We began with an 85-residue minibinder, modelled with two helices and an acidic connecting loop lying against fructose-bisphosphatase from Halobacteria.

The target sequence: MPTRETVSIDAAAEGAAYAKRHFRSDLTVERKSSKTDVVTDIDRATQRRVVSVVRDQFPDDAVVGEEEDERQTVPDEGYVWIIDPIDGTQNYTRGMHDWVTSVAVVEDGDPLSAVNVAPVRSETYRATPNGTRTDGRPVSVSDASDPETFVVAPTLRWTADDGDTVGSLSKLLTERFGEVRRLGSAQLTLSMVASGALDAAVAFDEDPNAWDTVAGAYHVAQAGGTVTDLDGDPWRPHGRGIVASNGRAHDALLDAVNAAME

The starting design: DEEEEEIEEVVEDLAEAEDFLIKRLMDDSDDDDDDDDEERRKERRELFEQFDKLNNEVQKELKKDGNGPVLDELVKLVKEIIELF

A model of the two together, with the target as the first chain:
């Protein structure tokens, strides 16, 4: 019987391959809570495929997922799978490459495995208690120490009501760090912090969804990075925001995000 | 030292094998689902699962003290898998 670590790869690979097969095909796009918050039949079908792989091996494990009436909050106990079939659906529907199939599994709230597959980018990010690997290679967060050289990626959804905060954040990040980059996939952004491609990711979202954050947050932690909420406390799902970094200027990141929110 | 250099070379080979196998796993998921293809995909998936279990165990042991017997077993398995694919 395969381990949950291995099944997380099997499940993510199945979903990613399916989603990639339909990438840049004719899609019916639905809008959810905003004009840019979208879903397609492919998102739903991809989730069914991912969940099927999981349930075939672990039928009693709980599933938290964005689509198909799955749970929306992470239970405190037991084995729980946290699935986002396509993180970055807007990118997906526009034919952009920056999206992932995300699969994480936790035991009693502690991550066991986290997998983000970006199939169009030909990249696989995974973490276990033994560390984070990208395309099979162990990785670590960047070692940049001068904030003025940081590439910082604000992530998670911005809405029309966030305009003043977004404007202030963009100003403060531009003034205090090296470059600001927004990718359109929270999971990919966090995975890229873990691999050292980005120096930090920040989000002021008060209650981010677990499927947007858990896998990538674990990637950063297992790559030697620092992941906190907006108060600087250890990050957890459903907490206040997320700040993930290489750890060498984390307070400066916290200061910038919190100043933008005032 | 010479032992550390040998371990680094094996770790790189294991990384390439993992990357290769995961990409092959995704290729198999795209294929037609007739009975002959499904049986081959099941066999490849089972081999990947054996590889991944041992590789994760080796990674744990290398962090600890570089346990040679588990690493040797994995190197032999990886060579067999590469020849079959």
């Amino acid at each position: 019987m395969p381990t949950r670590e291995t099944v997380s790869i099997d499940a993510a690979a199945e979903g990613a391959a399916y989603a990639k097969r339909h990438f840049r095909s004719d899609l019916t796009v639905e809008r959810k809570s905003s004009k840019t918050d979208v879903v397609t039949d492919i998102d739903r079908a991809t989730q069914r495929r991912v969940v099927s792989v999981v349930r075939d091996q672990f039928p009693d494990d709980a599933v938290v997922g964005e689509e198909e009436d799955e749970r929306q909050t992470v239970p405190d106990e037991g084995y729980v799978w946290i699935i986002d079939p396509i993180d970055g659906t807007q990118n997906y529907t526009r034919g952009m490459h920056d999206w992932v199939t995300s699969v994480a599994v936790v035991e009693d709230g502690d991550p066991l495995s986290a997998v983000n597959v970006a199939p169009v980018r030909s990249e696989t990010y995974r973490a276990t208690p033994n560390g984070t690997r990208t395309d099979g290679r162990p990785v670590s967060v960047s070692d940049a120490s001068d904030p003025e050289t940081f590439v910082v990626a604000p992530t998670l959804r911005w809405t029309a009501d966030d305009g003043d905060t977004v404007g202030s954040l963009s100003k403060l990040l531009t003034e205090r760090f090296g470059e600001v980059r927004r990718l359109g996939s929270a999971q990919l952004t966090l995975s890229m912090v873990a691999s050292g491609a980005l120096d930090a990711a920040v989000a002021f979202d008060e209650d981010p969804n677990a499927w947007d954050t858990v896998a990538g947050a674990y990637h950063v932690a297992q790559a030697g990075g620092t992941v906190t909420d907006l108060d600087g406390d250890p990050w957890r799902p459903h907490g206040r925001g997320i700040v993930a970094s290489n750890g060498r200027a984390h307070d400066a990141l916290l200061d910038a995000v919190n100043a933008a929110m005032e | 030292d010479e032992e550390e250099e040998e371990i680094e070379e094996v770790v790189e080979d294991l990384a390439e094998a993992e990357d290769f196998l995961i990409k092959r796993l995704m290729d198999d998921s795209d294929d037609d689902d007739d009975d002959d293809d499904e049986e081959r995909r099941k066999e490849r998936r089972e081999l990947f699962e054996q590889f991944d279990k041992l590789n994760n165990e080796v990674q744990k042991e290398l962090k600890k003290d570089g346990n040679g017997p588990v690493l040797d077993e994995l190197v032999k398995l990886v060579k067999e898998i590469i020849e079959l694919f």

Every structure and binding effect here came from a model, and none is an experimental finding.

On the binder's first helix, Glu18 formed salt bridges with the target's Arg126 and Arg133, while Ile22 and Met26 covered a largely nonpolar patch around the target's Ile9, Ala13 and Val117. On its second helix, Phe48, Glu49 and Asp52 gathered around the target's Thr6, and Asn56 and Lys63 reached the target's Asn130. Each mutant was built on the best design so far, which I'll call the template, and compared with it.

## Position 18

Honestly, the E18L mutant looked like a large step backward in predicted binding. In the binder's first helix, Glu18 had paired with Arg126 and Arg133 on the target's strands and rested against its Gly136. With leucine, the model could not place the binder with any confidence. A hydrocarbon side chain offers arginines no compensating charge, so I infer that those salt bridges anchored the complex. We kept the starting design.

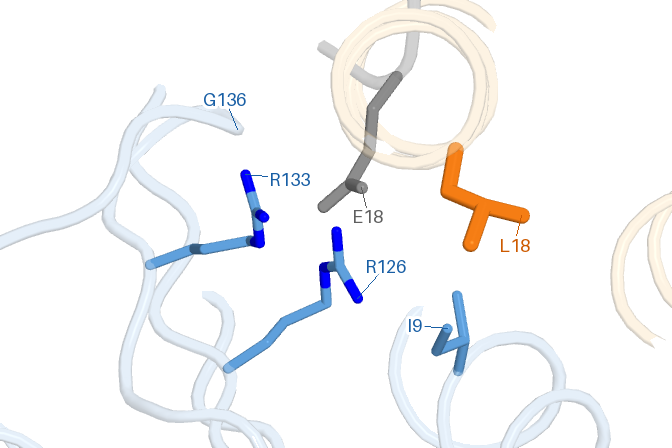
E18L near the target's Arg126, Arg133 and Gly136, with the old side chain in gray, the new one in orange and target residues in blue. Here and below, any dashes link polar atoms that lie close in one sampled model; the text follows the consensus of the predictions, so the two can differ.

## Position 30

In our computational screen, D30E was predicted to leave binding about the same. The binder's loop residue Asp30 had only grazed the target's Ala17, Tyr18 and Arg21, and glutamate just brushed Arg21. Lengthening the acid produced no steady salt bridge, and the template stayed.

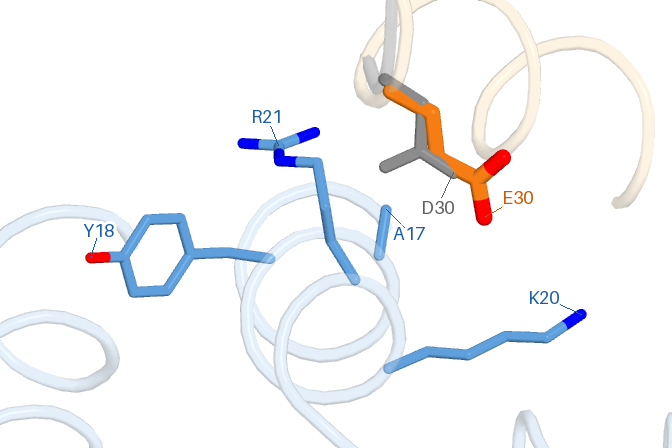
D30E beside the target's Ala17, Tyr18, Lys20 and Arg21.

## Position 49

Under E49D, predicted binding to the target was better. On the binder's second helix, both acids lay against the target's Pro2 and Thr6, and both sat near the like charge of its Asp10. The differences appeared elsewhere: the binder's Arg45 gained a salt bridge to the target's Glu14, while the binder's Ser29 lost its hydrogen bond to that residue. Perhaps the shorter acid let the helix settle differently, though its own contacts didn't explain the gain. This became the template.

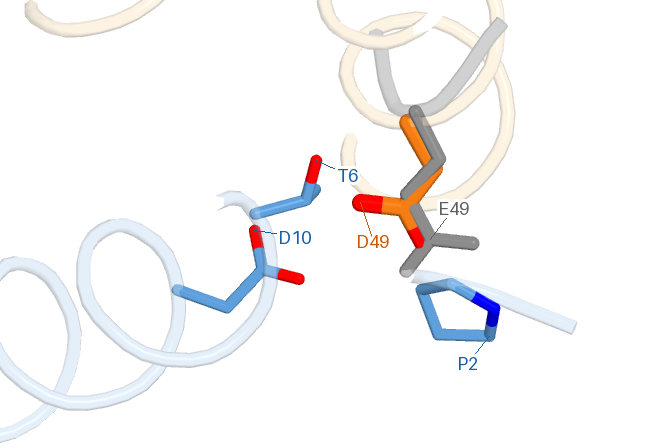
E49D with the target's Pro2, Thr6 and Asp10.

## Position 56

With N56D in place, predicted binding fell. In this template, Asn56 on the binder's second helix made only glancing contact with the target's Asn130 and Arg133. Aspartate hydrogen-bonded to Asn130, and two salt bridges appeared elsewhere. However, the binder's Leu25 and Asp52 lost their packing against the target's Ala13 and Thr6, and the binder's Lys63 lost a hydrogen bond to the backbone of the target's Pro129. Those losses may have outweighed the gains, so we kept asparagine.

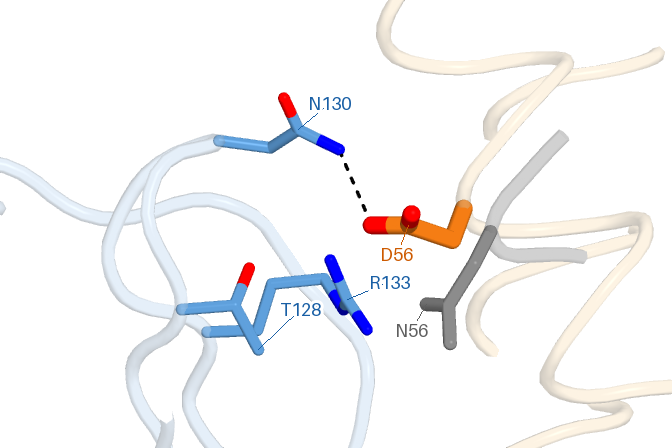
N56D near the target's Thr128, Asn130 and Arg133.

## Position 45

The R45Y mutant looked like a step backward in the predictions. Arg45, on the binder's second helix, had lain against the target's Asp10 and paired with its Glu14. Tyrosine kept the first contact but could not supply the salt bridge. The binder's Leu25 also left the target's Ala13, although the binder's Asp30 found the target's Arg21. A positive charge seems the better match for this acidic stretch of helix, and arginine stayed.

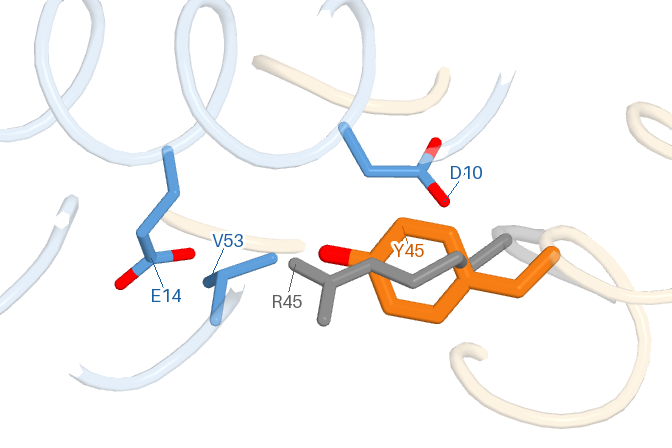
R45Y with the target's Asp10, Glu14 and Val53.

## Position 41

Our screen predicted that R41K would leave binding essentially unchanged. Neither side chain at this spot on the binder's second helix held a steady target contact. Around it, contacts were traded: for example, the target's Glu14 lost its salt bridge with the binder's Arg45 and regained a hydrogen bond from the binder's Ser29. So that bridge was apparently not indispensable. We did not carry the change forward.

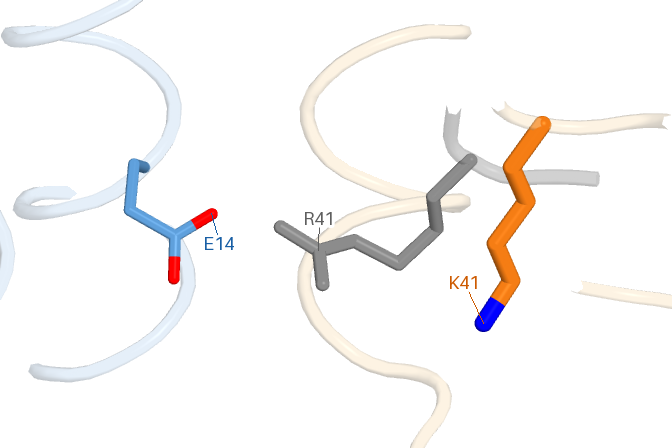
R41K and the target's Glu14.

## Position 19

Under D19H, modelled binding was about level with the template. Asp19, in the binder's first helix, had pressed against the target's Asp135, putting two negative charges together. Histidine kept the contact without that repulsion, but the binder's Lys23 came away from the target's Ser122. Either the effects cancelled or the repulsion had cost little. We kept aspartate.

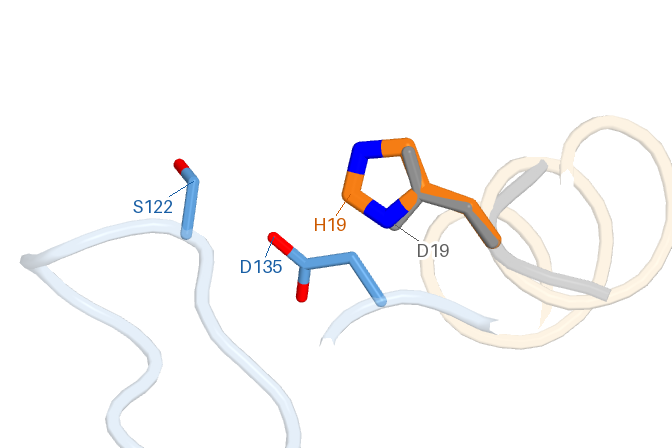
D19H near the target's Ser122 and Asp135.

## Position 32

With D32P in place, predicted binding rose. Neither residue at this position in the binder's loop made steady contact with the target in this comparison, so the contacts offered no explanation. Proline restricts the backbone and here removed one charge from a long run of aspartates, either of which might have steadied the loop. This mutant became the template.

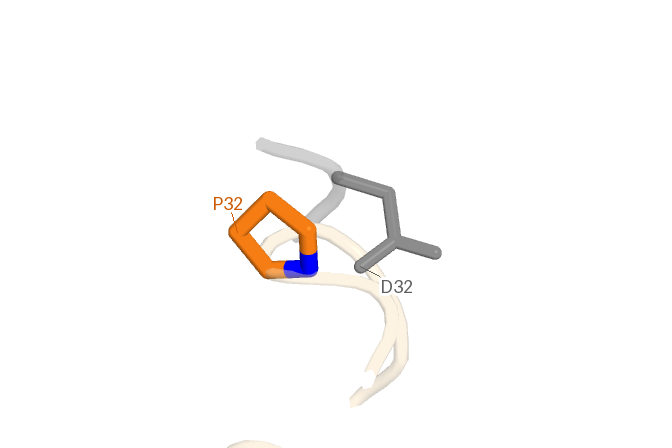
D32P, with no target residue close enough to be drawn.

## Positions 30 and 59

The D30L+Q59Y mutant looked like an improvement in predicted binding. In the binder's loop, Asp30 had no steady partner in this template, and leucine only skimmed the target's Arg21. On the binder's second helix, Gln59 had touched the target's Asn130, whereas tyrosine lay against its Arg133 and Pro138. The binder's Val11 also reached Pro138, and its Asp28 met the target's Lys20, while its Met26 left the target's Ala17.

An aromatic ring suits the flat surfaces of arginine and proline, which makes tyrosine a plausible contributor. But neither change was tested alone, so we couldn't divide the credit. Both went into the template.

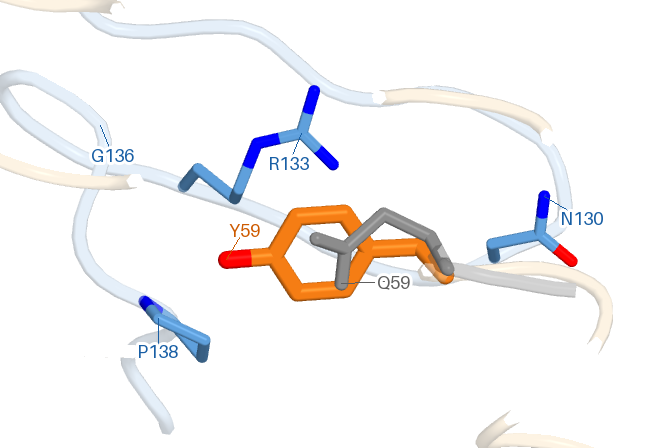
Q59Y with the target's Asn130, Arg133, Gly136 and Pro138.

## Position 25

In our computational screen, L25F was predicted to weaken binding. Leu25, on the binder's first helix, had sat against the target's small Ala13, and phenylalanine went to the target's Ile9 and Asp10 instead. New salt bridges formed elsewhere, but the binder's Lys23 lost its hold on the target's Ser122, and the binder's Val11 left the target's Pro138. The ring may have been too bulky, shifting the helix. Leucine stayed.

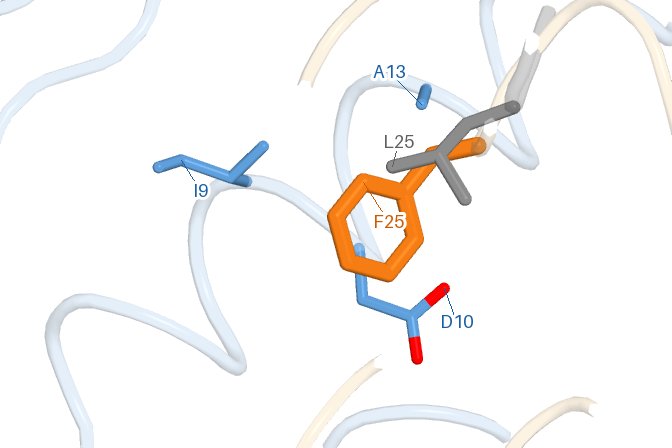
L25F against the target's Ile9, Asp10 and Ala13.

## Position 31

Under D31Y, predicted binding was far worse. The binder's loop residue Asp31 had been in light contact with the target's Arg21, and tyrosine found no steady partner. The binder's Ser29 and Leu30 gained contacts, while its Ile22, Leu25 and Asp28 lost theirs with the target's Thr124, Ala13 and Lys20, respectively. Removing an acid near arginine may have rearranged the loop, though these contacts hardly explained so large a drop. We retained Asp31.

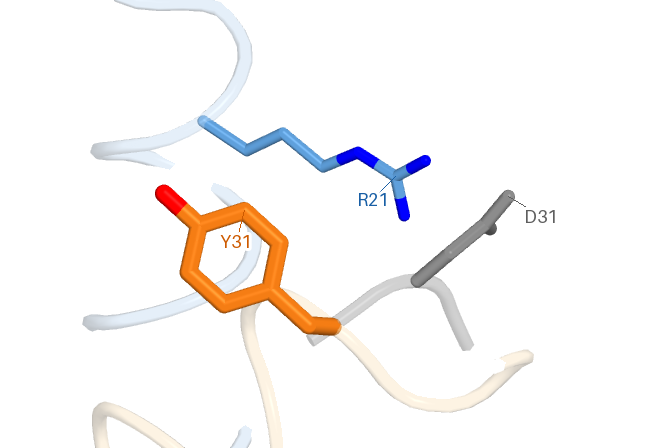
D31Y near the target's Arg21.

## Position 59

With Y59F in place, predicted binding stayed roughly level. Phenylalanine on the binder's second helix covered the target's Arg133 and Pro138 just as tyrosine had, and the binder's Asp31 picked up a salt bridge to the target's Arg21. The hydroxyl therefore seemed dispensable. The template kept tyrosine.

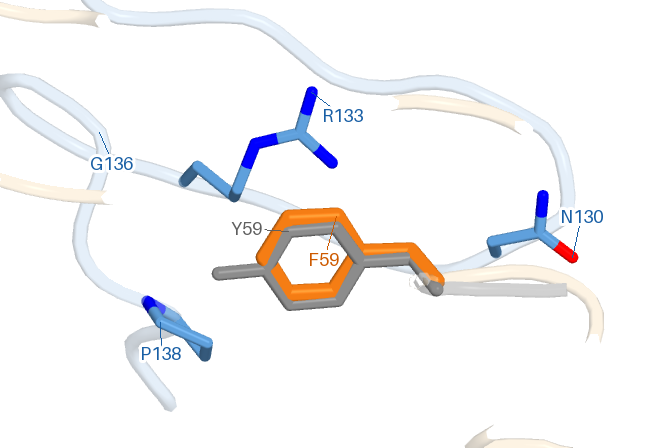
Y59F with the target's Asn130, Arg133, Gly136 and Pro138.

## Positions 12 and 23

Honestly, the E12K+K23E mutant looked like a major setback in predicted binding. Both changes reversed charges on the binder's first helix. Glu12 had formed a salt bridge with the target's Arg137, which lysine scarcely touched. Lys23 had rested on the target's Ser122 and hydrogen-bonded to its backbone, whereas glutamate made no lasting contact.

Lysine would be repelled by arginine, and glutamate cannot donate a hydrogen bond to a backbone carbonyl. Either could have hurt, and other contacts shifted too, so we couldn't apportion the blame. Neither change was kept.

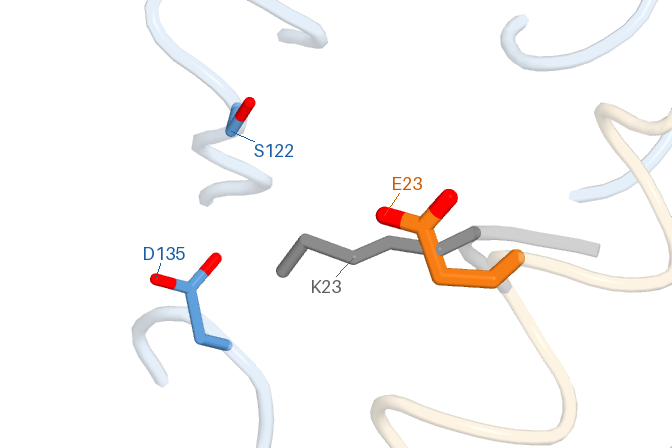
K23E near the target's Ser122 and Asp135.

## Positions 29 and 59

Our screen predicted weaker binding for S29A+Y59F. The binder's Phe59 again kept the contacts with the target's Arg133 and Pro138. In the binder's loop, Ser29 had no steady partner, and alanine only grazed the target's Glu14 and Ala17. The binder's Leu30 moved onto the target's Ala17, Lys20 and Arg21, while the binder's Asp28 and Ile22 left the target's Lys20 and Thr124. Since Y59F alone had made little difference, suspicion fell on S29A, perhaps through a change in loop shape. The template stayed.

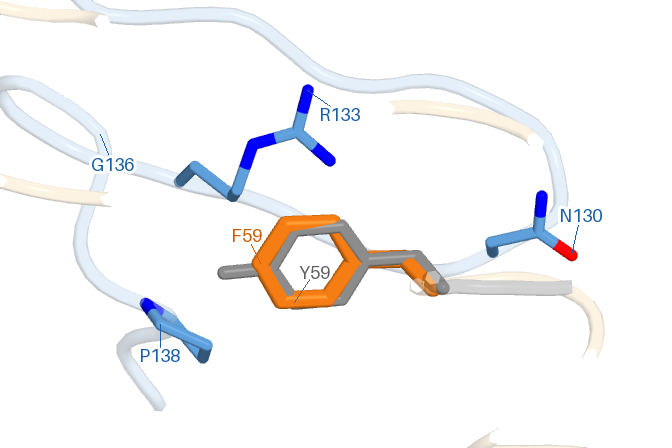
Y59F, as part of the double mutant, with the target's Asn130, Arg133, Gly136 and Pro138.

## The resulting design

The best design overall carried D30L+D32P+E49D+Q59Y. It was predicted to bind far better than the starting design, and its interface was modelled with confidence.

Its sequence: DEEEEEIEEVVEDLAEAEDFLIKRLMDDSLDPDDDDDEERRKERRELFDQFDKLNNEVYKELKKDGNGPVLDELVKLVKEIIELF

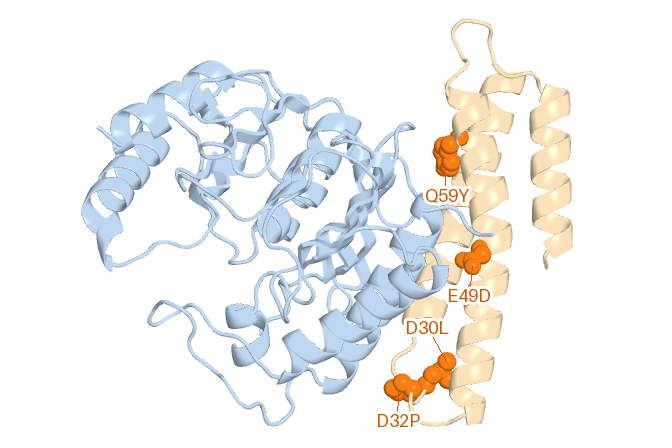
The whole final complex, with the target in pale blue, the binder in pale orange and the side chains that differ from the start as orange spheres.

So what did this target want? Above all, the predictions favored an acid at binder position 18, facing the target's Arg126 and Arg133. The binder's Glu12 and Asp52 added salt bridges to the target's Arg137 and Arg126, and the binder's Lys23 hydrogen-bonded to the backbone of the target's Ser122, though none of these three was tested alone.

Nonpolar side chains at binder positions 22, 25, 26 and 48 covered the patch around the target's Ile9 and Ala13, with leucine preferred over phenylalanine at 25. Along the binder's second helix, the predictions favored arginine at 45, the shorter acid at 49 and a neutral amide at 56. At 59, either tested aromatic ring fitted against the target's Arg133 and Pro138. In the binder's loop, they favored proline at 32, aspartate at 31 and probably serine at 29.

They argued against stripping the charge from binder position 18, reversing the charges at 12 and 23 together, adding an acid at 56, or placing aromatic rings at 25, 31 or 45.